Researcher: The target is a flavodoxin-like domain-containing protein from Alphaproteobacteria.

Target sequence: MKTLILFYSRTGTTETVADALAAELDATVARISCRKYDGGWFRYLLAGYDSVKGRLPKIEVPDLDFRSFDRIILGTPIWTSYPALPMRAFLSGKPDLPDHMSLFLTFGGHSPPEKAEEFLSDLLPGKLEARLNISQKAVDAGQISGPVAEFVRKLGDTH

Starting minibinder sequence: GFSEEEKERKIEILKKQIDFFKLPIRIDLAKSGLSEAEKKEIMQRARNFASDVLDAVEKELRKQ

Modeller: All structures and outcomes here are computed predictions, not measurements.

Researcher: In the first round, if the binder acquires phenylalanine in place of Val57, which way does binding move?

Modeller: Upward, by prediction, so this becomes the parent, the design that further mutations build on. Both side chains meet target Trp41, but an aromatic ring plausibly covers more of its indole. Binder Ala56 also gains contact with that tryptophan, while binder Leu14 and Gln17 lose it.

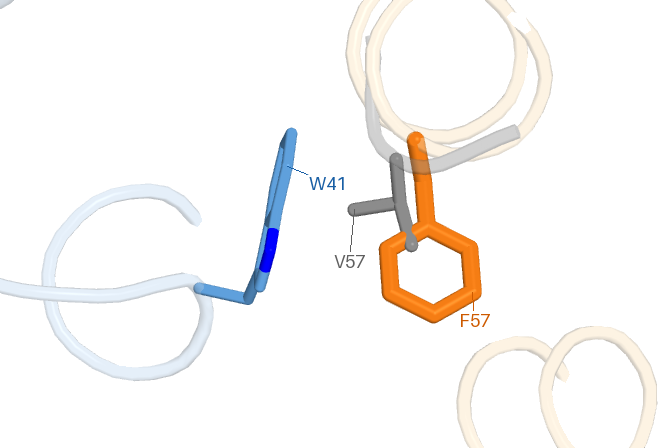
Phenylalanine (orange) in place of binder Val57 (gray), with target Trp41 (blue). These views use one predicted model apiece and draw its polar contacts as dashes; the discussion ignores those that don't recur across predictions.

Researcher: Is the binder stronger with leucine in place of Gln17 and glutamate in place of Asp55?

Modeller: No, it is predicted to be weaker, and the parent stays. Either residue at 17 only grazes target Leu45, and either acid at 55 hydrogen-bonds to target His110, so the contacts don't explain the drop.

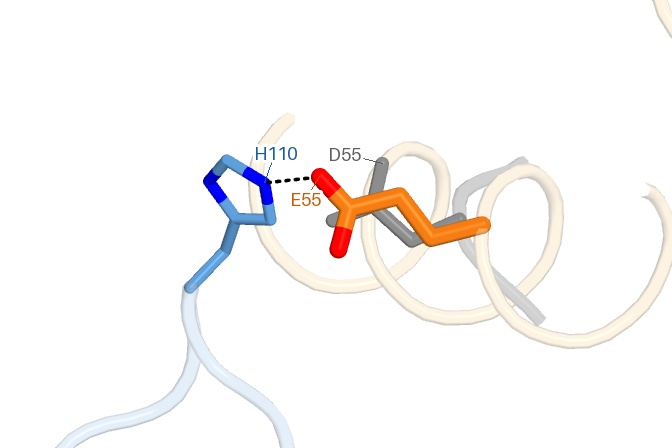
Glutamate in place of binder Asp55, with target His110.

Researcher: Is lysine in place of Arg45, with glutamate in place of Asp52, an upgrade?

Modeller: No, it's a large predicted downgrade. The parent's Arg45 hydrogen-bonds to target Thr80 and lies against Tyr82, while its Asp52 bonds to target Ser111 and the backbone of Gly109 and His110. The variant cannot be placed reliably on the target. Since both charges are kept, side-chain shape probably matters at one or both positions.

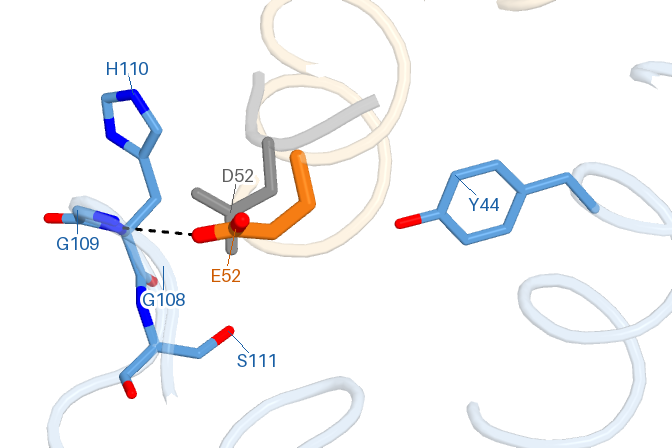
Glutamate in place of binder Asp52, with target Tyr44 and Gly108 through Ser111.

Researcher: What's your estimate for methionine in place of Asp52 and serine in place of Asp55?

Modeller: Binding weakens greatly, by this estimate, and no dependable complex emerges. Methionine lacks the carboxylate that bonds to the target's Gly109 to Ser111 loop, and serine may be too short to reach target His110. Either loss could be responsible.

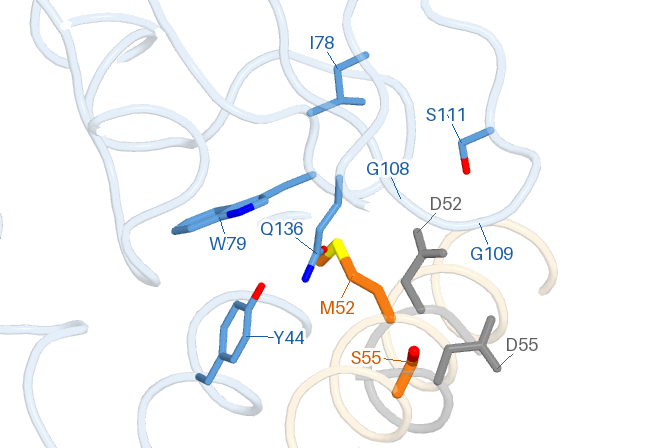
Methionine and serine in place of binder Asp52 and Asp55, with target residues including Gly108, Gly109 and Ser111.

Researcher: Suppose the parent takes asparagine in place of Phe21 and tyrosine in place of Arg45. Where does binding go?

Modeller: Far downward, in the prediction, with the binder's placement uncertain. On the parent's first helix, Phe21 rests against target Phe42, Leu45, Leu46 and Tyr49. A small polar amide seems ill suited to that oily patch, and tyrosine is unlikely to reproduce arginine's bonds to target Thr80.

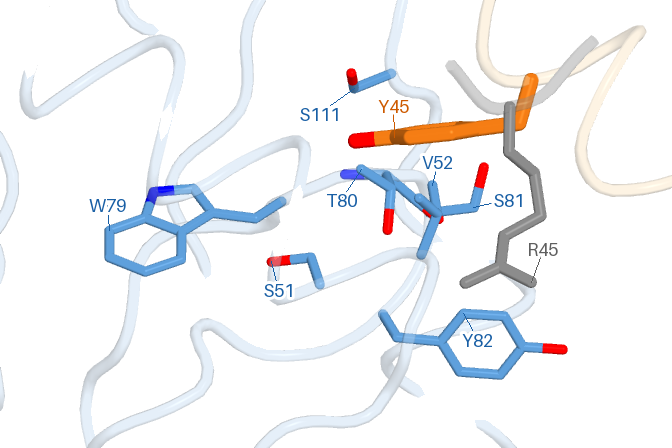
Tyrosine in place of binder Arg45, overlaid on the parent's pose, with target residues including Thr80, Ser81 and Tyr82.

Researcher: Does tyrosine in place of Phe49 make a stronger binder?

Modeller: No, it is expected to bind about as well, so phenylalanine stays. The ring still sits among target Tyr44, Gly48, Trp79 and Thr80, now with hydrogen bonds to the backbone of the first two. Binder Arg45 gains target Ser81, while binder Ile18 loses target Leu45. The new bonds may only repay the cost of stripping water from the hydroxyl.

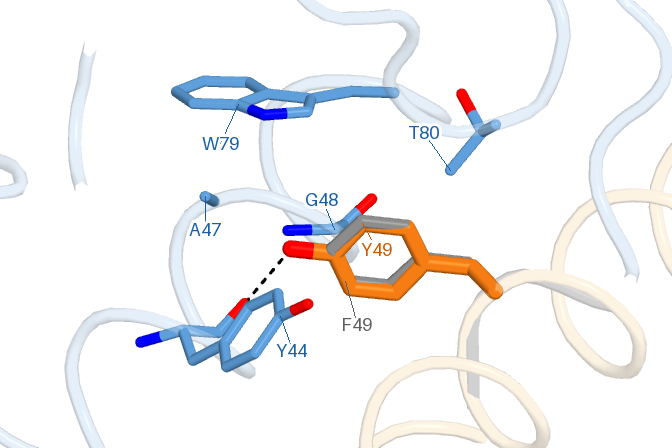
Tyrosine in place of binder Phe49, with target Tyr44, Ala47, Gly48, Trp79 and Thr80.

Researcher: Does glutamate in place of Val53, with methionine in place of Phe57, improve on the parent?

Modeller: No, it's modelled as a large downgrade. Binder Val53 touches target Trp41, Tyr44 and Leu45, whereas glutamate keeps only Tyr44. Methionine still meets the tryptophan, but has no ring. Charge in a hydrophobic patch, lost aromatic packing or both may outweigh gains elsewhere, including a hydrogen bond from binder Asp28 to target Tyr49.

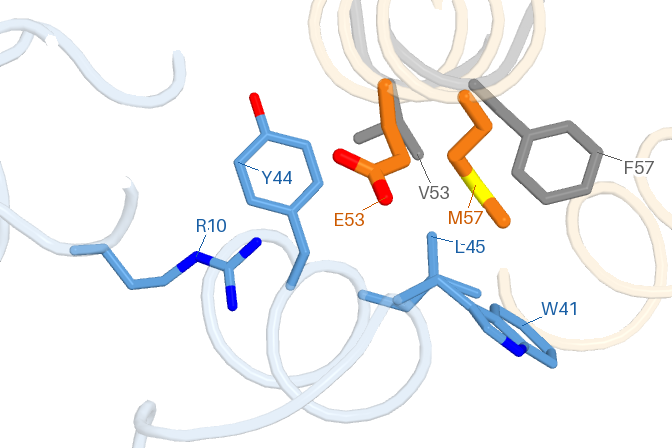
Glutamate and methionine in place of binder Val53 and Phe57, with target Arg10, Trp41, Tyr44 and Leu45.

Researcher: Would histidine in place of Ser51 and tryptophan in place of Val53 strengthen, weaken or preserve binding?

Modeller: Weaken it sharply, by prediction. Histidine keeps the contact with target His110, and tryptophan keeps valine's partners while bonding to the backbone of target Trp41. However, binder Ile18 loses target Leu45, and binder Phe21 trades target Phe42 and Leu46 for Gly48. The added bulk may shift how the first helix sits.

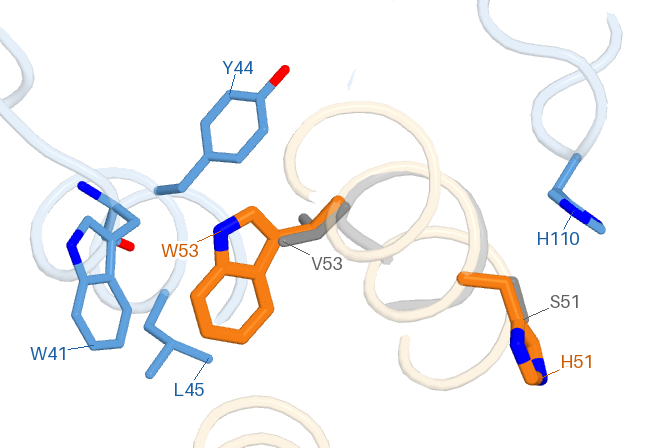
Tryptophan and histidine in place of binder Val53 and Ser51, with target Trp41, Tyr44, Leu45 and His110.

Researcher: With valine in place of Ile25 and tyrosine in place of Phe49, which way would binding move?

Modeller: Probably nowhere; the prediction is flat and neither is kept. Valine reaches target Tyr49 and Val52 as isoleucine does. The binder's new tyrosine again bonds to the backbone of target Tyr44 and Gly48 without evident benefit.

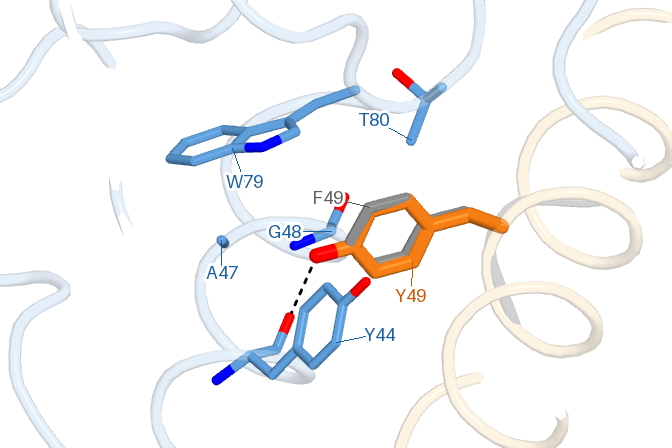
Tyrosine in place of binder Phe49, with target Tyr44, Ala47, Gly48, Trp79 and Thr80.

Researcher: Is a variant with arginine in place of Phe21 and isoleucine in place of Asp55 stronger?

Modeller: No, it is predicted to be far weaker, with no trustworthy bound arrangement. Arginine brings charge to the hydrophobic surface around target Leu45, and isoleucine's side chain cannot hydrogen-bond to target His110. Both are plausible costs.

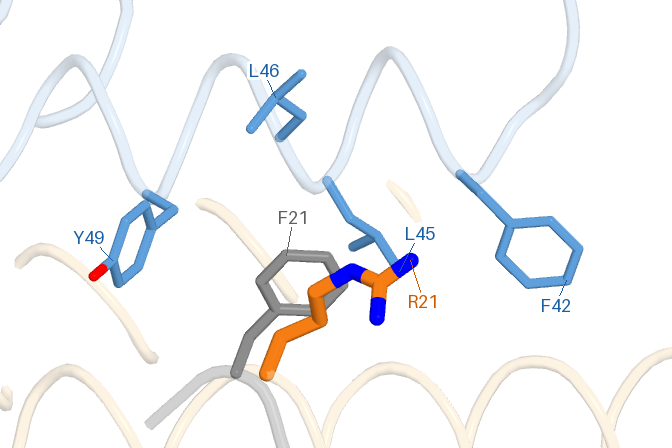
Arginine in place of binder Phe21, with target Phe42, Leu45, Leu46 and Tyr49.

Researcher: Is alanine in place of Glu8, with phenylalanine in place of Leu14, an upgrade?

Modeller: Yes, a predicted upgrade, and both enter the parent. Position 8 has no lasting target contact either way. At 14, leucine meets only target Leu45, while phenylalanine also reaches Trp41, making it the likelier contributor, though this round doesn't isolate it. Binder Asp28 gains a hydrogen bond to target Tyr49 and binder Ile42 meets target Val52, while binder Arg45 loses its bond to target Thr80's side chain.

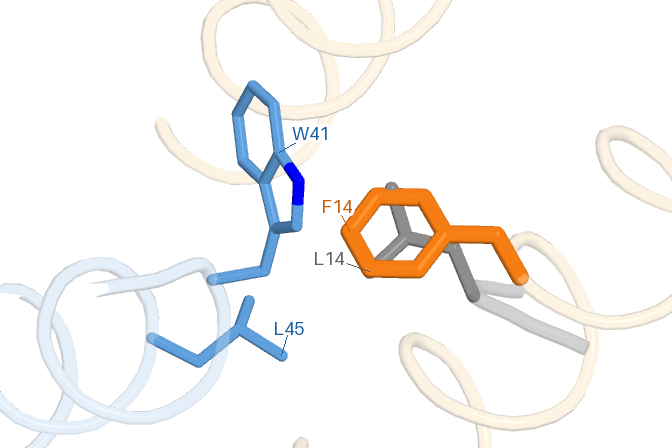
Phenylalanine in place of binder Leu14, with target Trp41 and Leu45.

Researcher: What do you expect from leucine in place of Phe21 and phenylalanine in place of Val53?

Modeller: Much weaker predicted binding, and no reliable placement. In this parent, Phe21 meets target Leu45 and Tyr49, and binder Val53 meets target Tyr44 and Leu45. Both replacements are hydrophobic, so shape is the likely problem: a ring lost at 21, crowding at 53, or both.

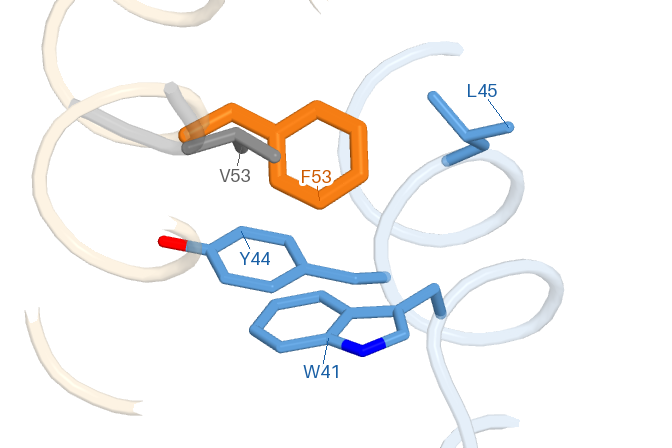
Phenylalanine in place of binder Val53, with target Trp41, Tyr44 and Leu45.

Researcher: If the parent acquires alanine in place of Pro24 and leucine in place of Ala56, where does binding head?

Modeller: Upward, as computed, and both are carried forward. Alanine keeps proline's contact with target Tyr49 and generally suits a helix better. Leucine keeps target Trp41 and extends to Thr11, while binder Val53 regains the tryptophan. A steadier helix or fuller packing could account for the gain.

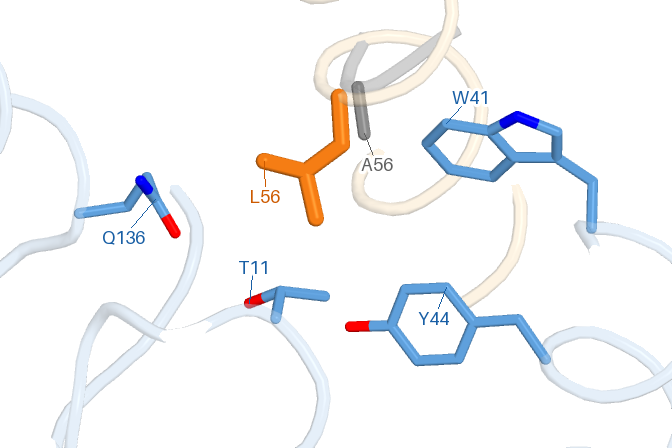
Leucine in place of binder Ala56, with target Thr11, Trp41, Tyr44 and Gln136.

Researcher: Is the binder stronger with just valine in place of Ile25?

Modeller: No, its modelled binding is about the same, and isoleucine stays. Valine holds target Val52 but loses target Tyr49, which suggests that contact is dispensable from this position.

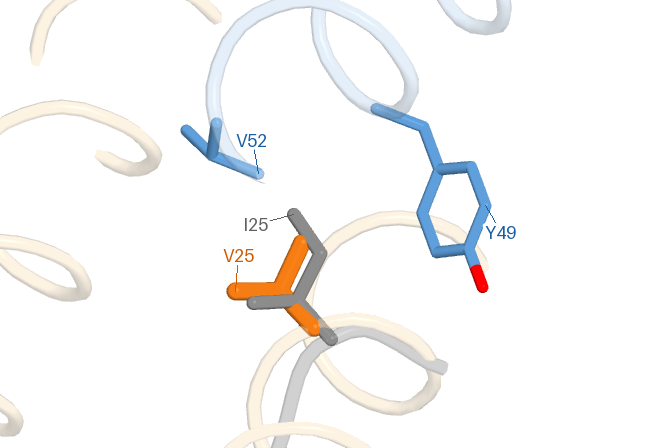
Valine in place of binder Ile25, with target Tyr49 and Val52.

Researcher: Is glutamine in place of Asn48, with isoleucine in place of Leu56, a step up?

Modeller: No, it's a predicted sideways move, so the parent stands. Glutamine still touches target His110 but loses the hydrogen bond to its backbone. Isoleucine keeps target Trp41 and exchanges Thr11 for Tyr44 and Gln136. The mutations may each be neutral, or may cancel.

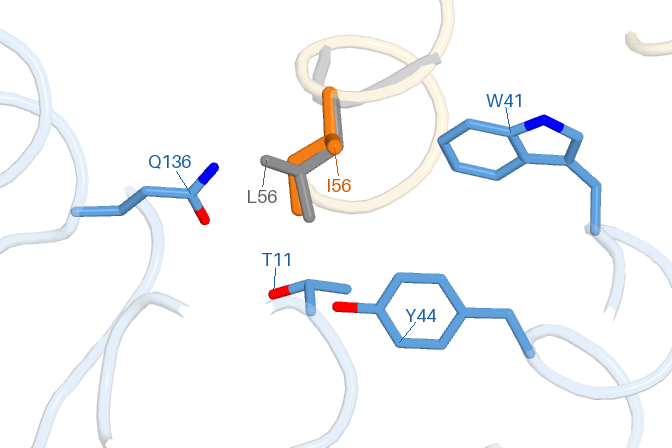
Isoleucine in place of binder Leu56, with target Thr11, Trp41, Tyr44 and Gln136.

Researcher: What's your estimate for phenylalanine in place of Ile18 and leucine in place of Asp28?

Modeller: They weaken binding, by this estimate. Leucine stays against target Tyr49 and Lys53 but gives up aspartate's hydrogen bond to the former and salt bridge to the latter. Position 18 still meets target Leu45, yet binder Phe14 loses it. Lost polar bonds or competition between the rings could be the cause.

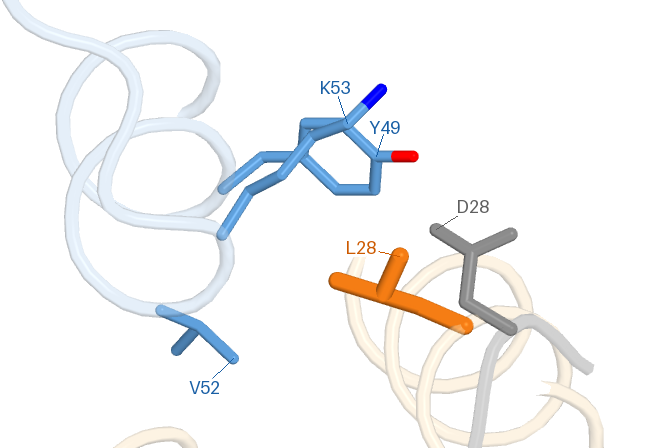
Leucine in place of binder Asp28, with target Tyr49, Val52 and Lys53.

Researcher: Which direction would binding take with methionine in place of Gln17?

Modeller: It is predicted to stay flat, so glutamine remains. Glutamine only brushes target Leu45, whereas methionine settles against both it and target Phe42. The contacts don't explain why this earns nothing.

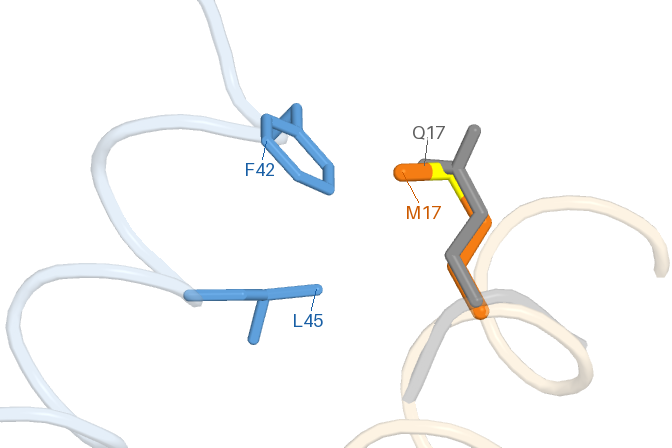
Methionine in place of binder Gln17, with target Phe42 and Leu45.

Researcher: Do arginine in place of Gln17 and lysine in place of Asp52 give a stronger binder?

Modeller: No, a far weaker one by prediction, with its position on the target unresolved. Binder Gln17 is marginal to the interface, so suspicion falls on lysine, whose ammonium group cannot accept hydrogen bonds from the target loop as aspartate can. Arginine may contribute too.

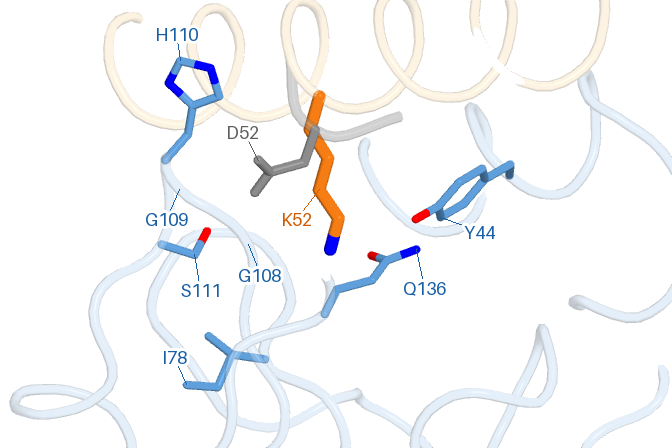
Lysine in place of binder Asp52, with target residues including Gly108 through Ser111.

Researcher: Which design is best overall?

Modeller: The one with alanine in place of Glu8 and Pro24, phenylalanine in place of Leu14 and Val57, and leucine in place of Ala56. It is predicted to bind far better than the start, with a confidently modelled interface.

Final sequence: GFSEEEKARKIEIFKKQIDFFKLAIRIDLAKSGLSEAEKKEIMQRARNFASDVLDLFEKELRKQ

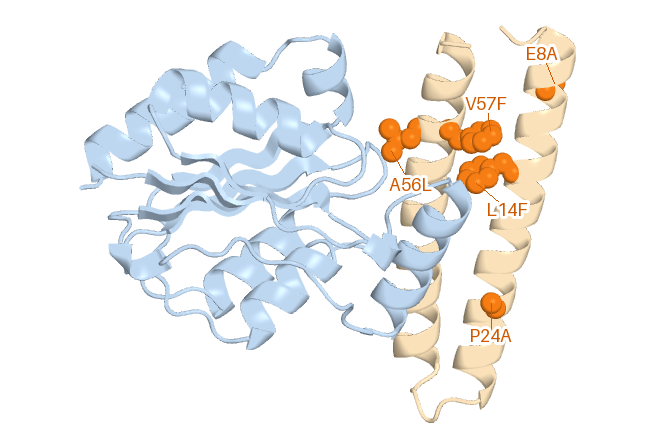
The final complex, with the target pale blue, the binder pale orange and side chains that differ from the start as orange spheres.

Researcher: What does this target want from a binder?

Modeller: The predictions favor generous hydrophobic cover around target Trp41 and Leu45: phenylalanine at binder positions 14 and 57, leucine or perhaps isoleucine at 56, and a compact valine at 53. They also favor keeping rings at binder positions 21 and 49, while 25 accepts isoleucine or valine.

Among polar contacts, they favor binder Asp52 at the target's Gly109 to Ser111 loop, binder Asp55 at target His110, binder Arg45 at target Thr80, and binder Asp28 at target Tyr49 and Lys53.

They disfavor replacing those polar residues, even with the same charge where that is tried, as well as removing the ring at 21 or putting bulk or charge at 53. These warnings all rest on paired mutations, so each position's share is an inference. Extra contacts alone, as with tyrosine at binder position 49 or methionine at 17, need not improve predicted binding.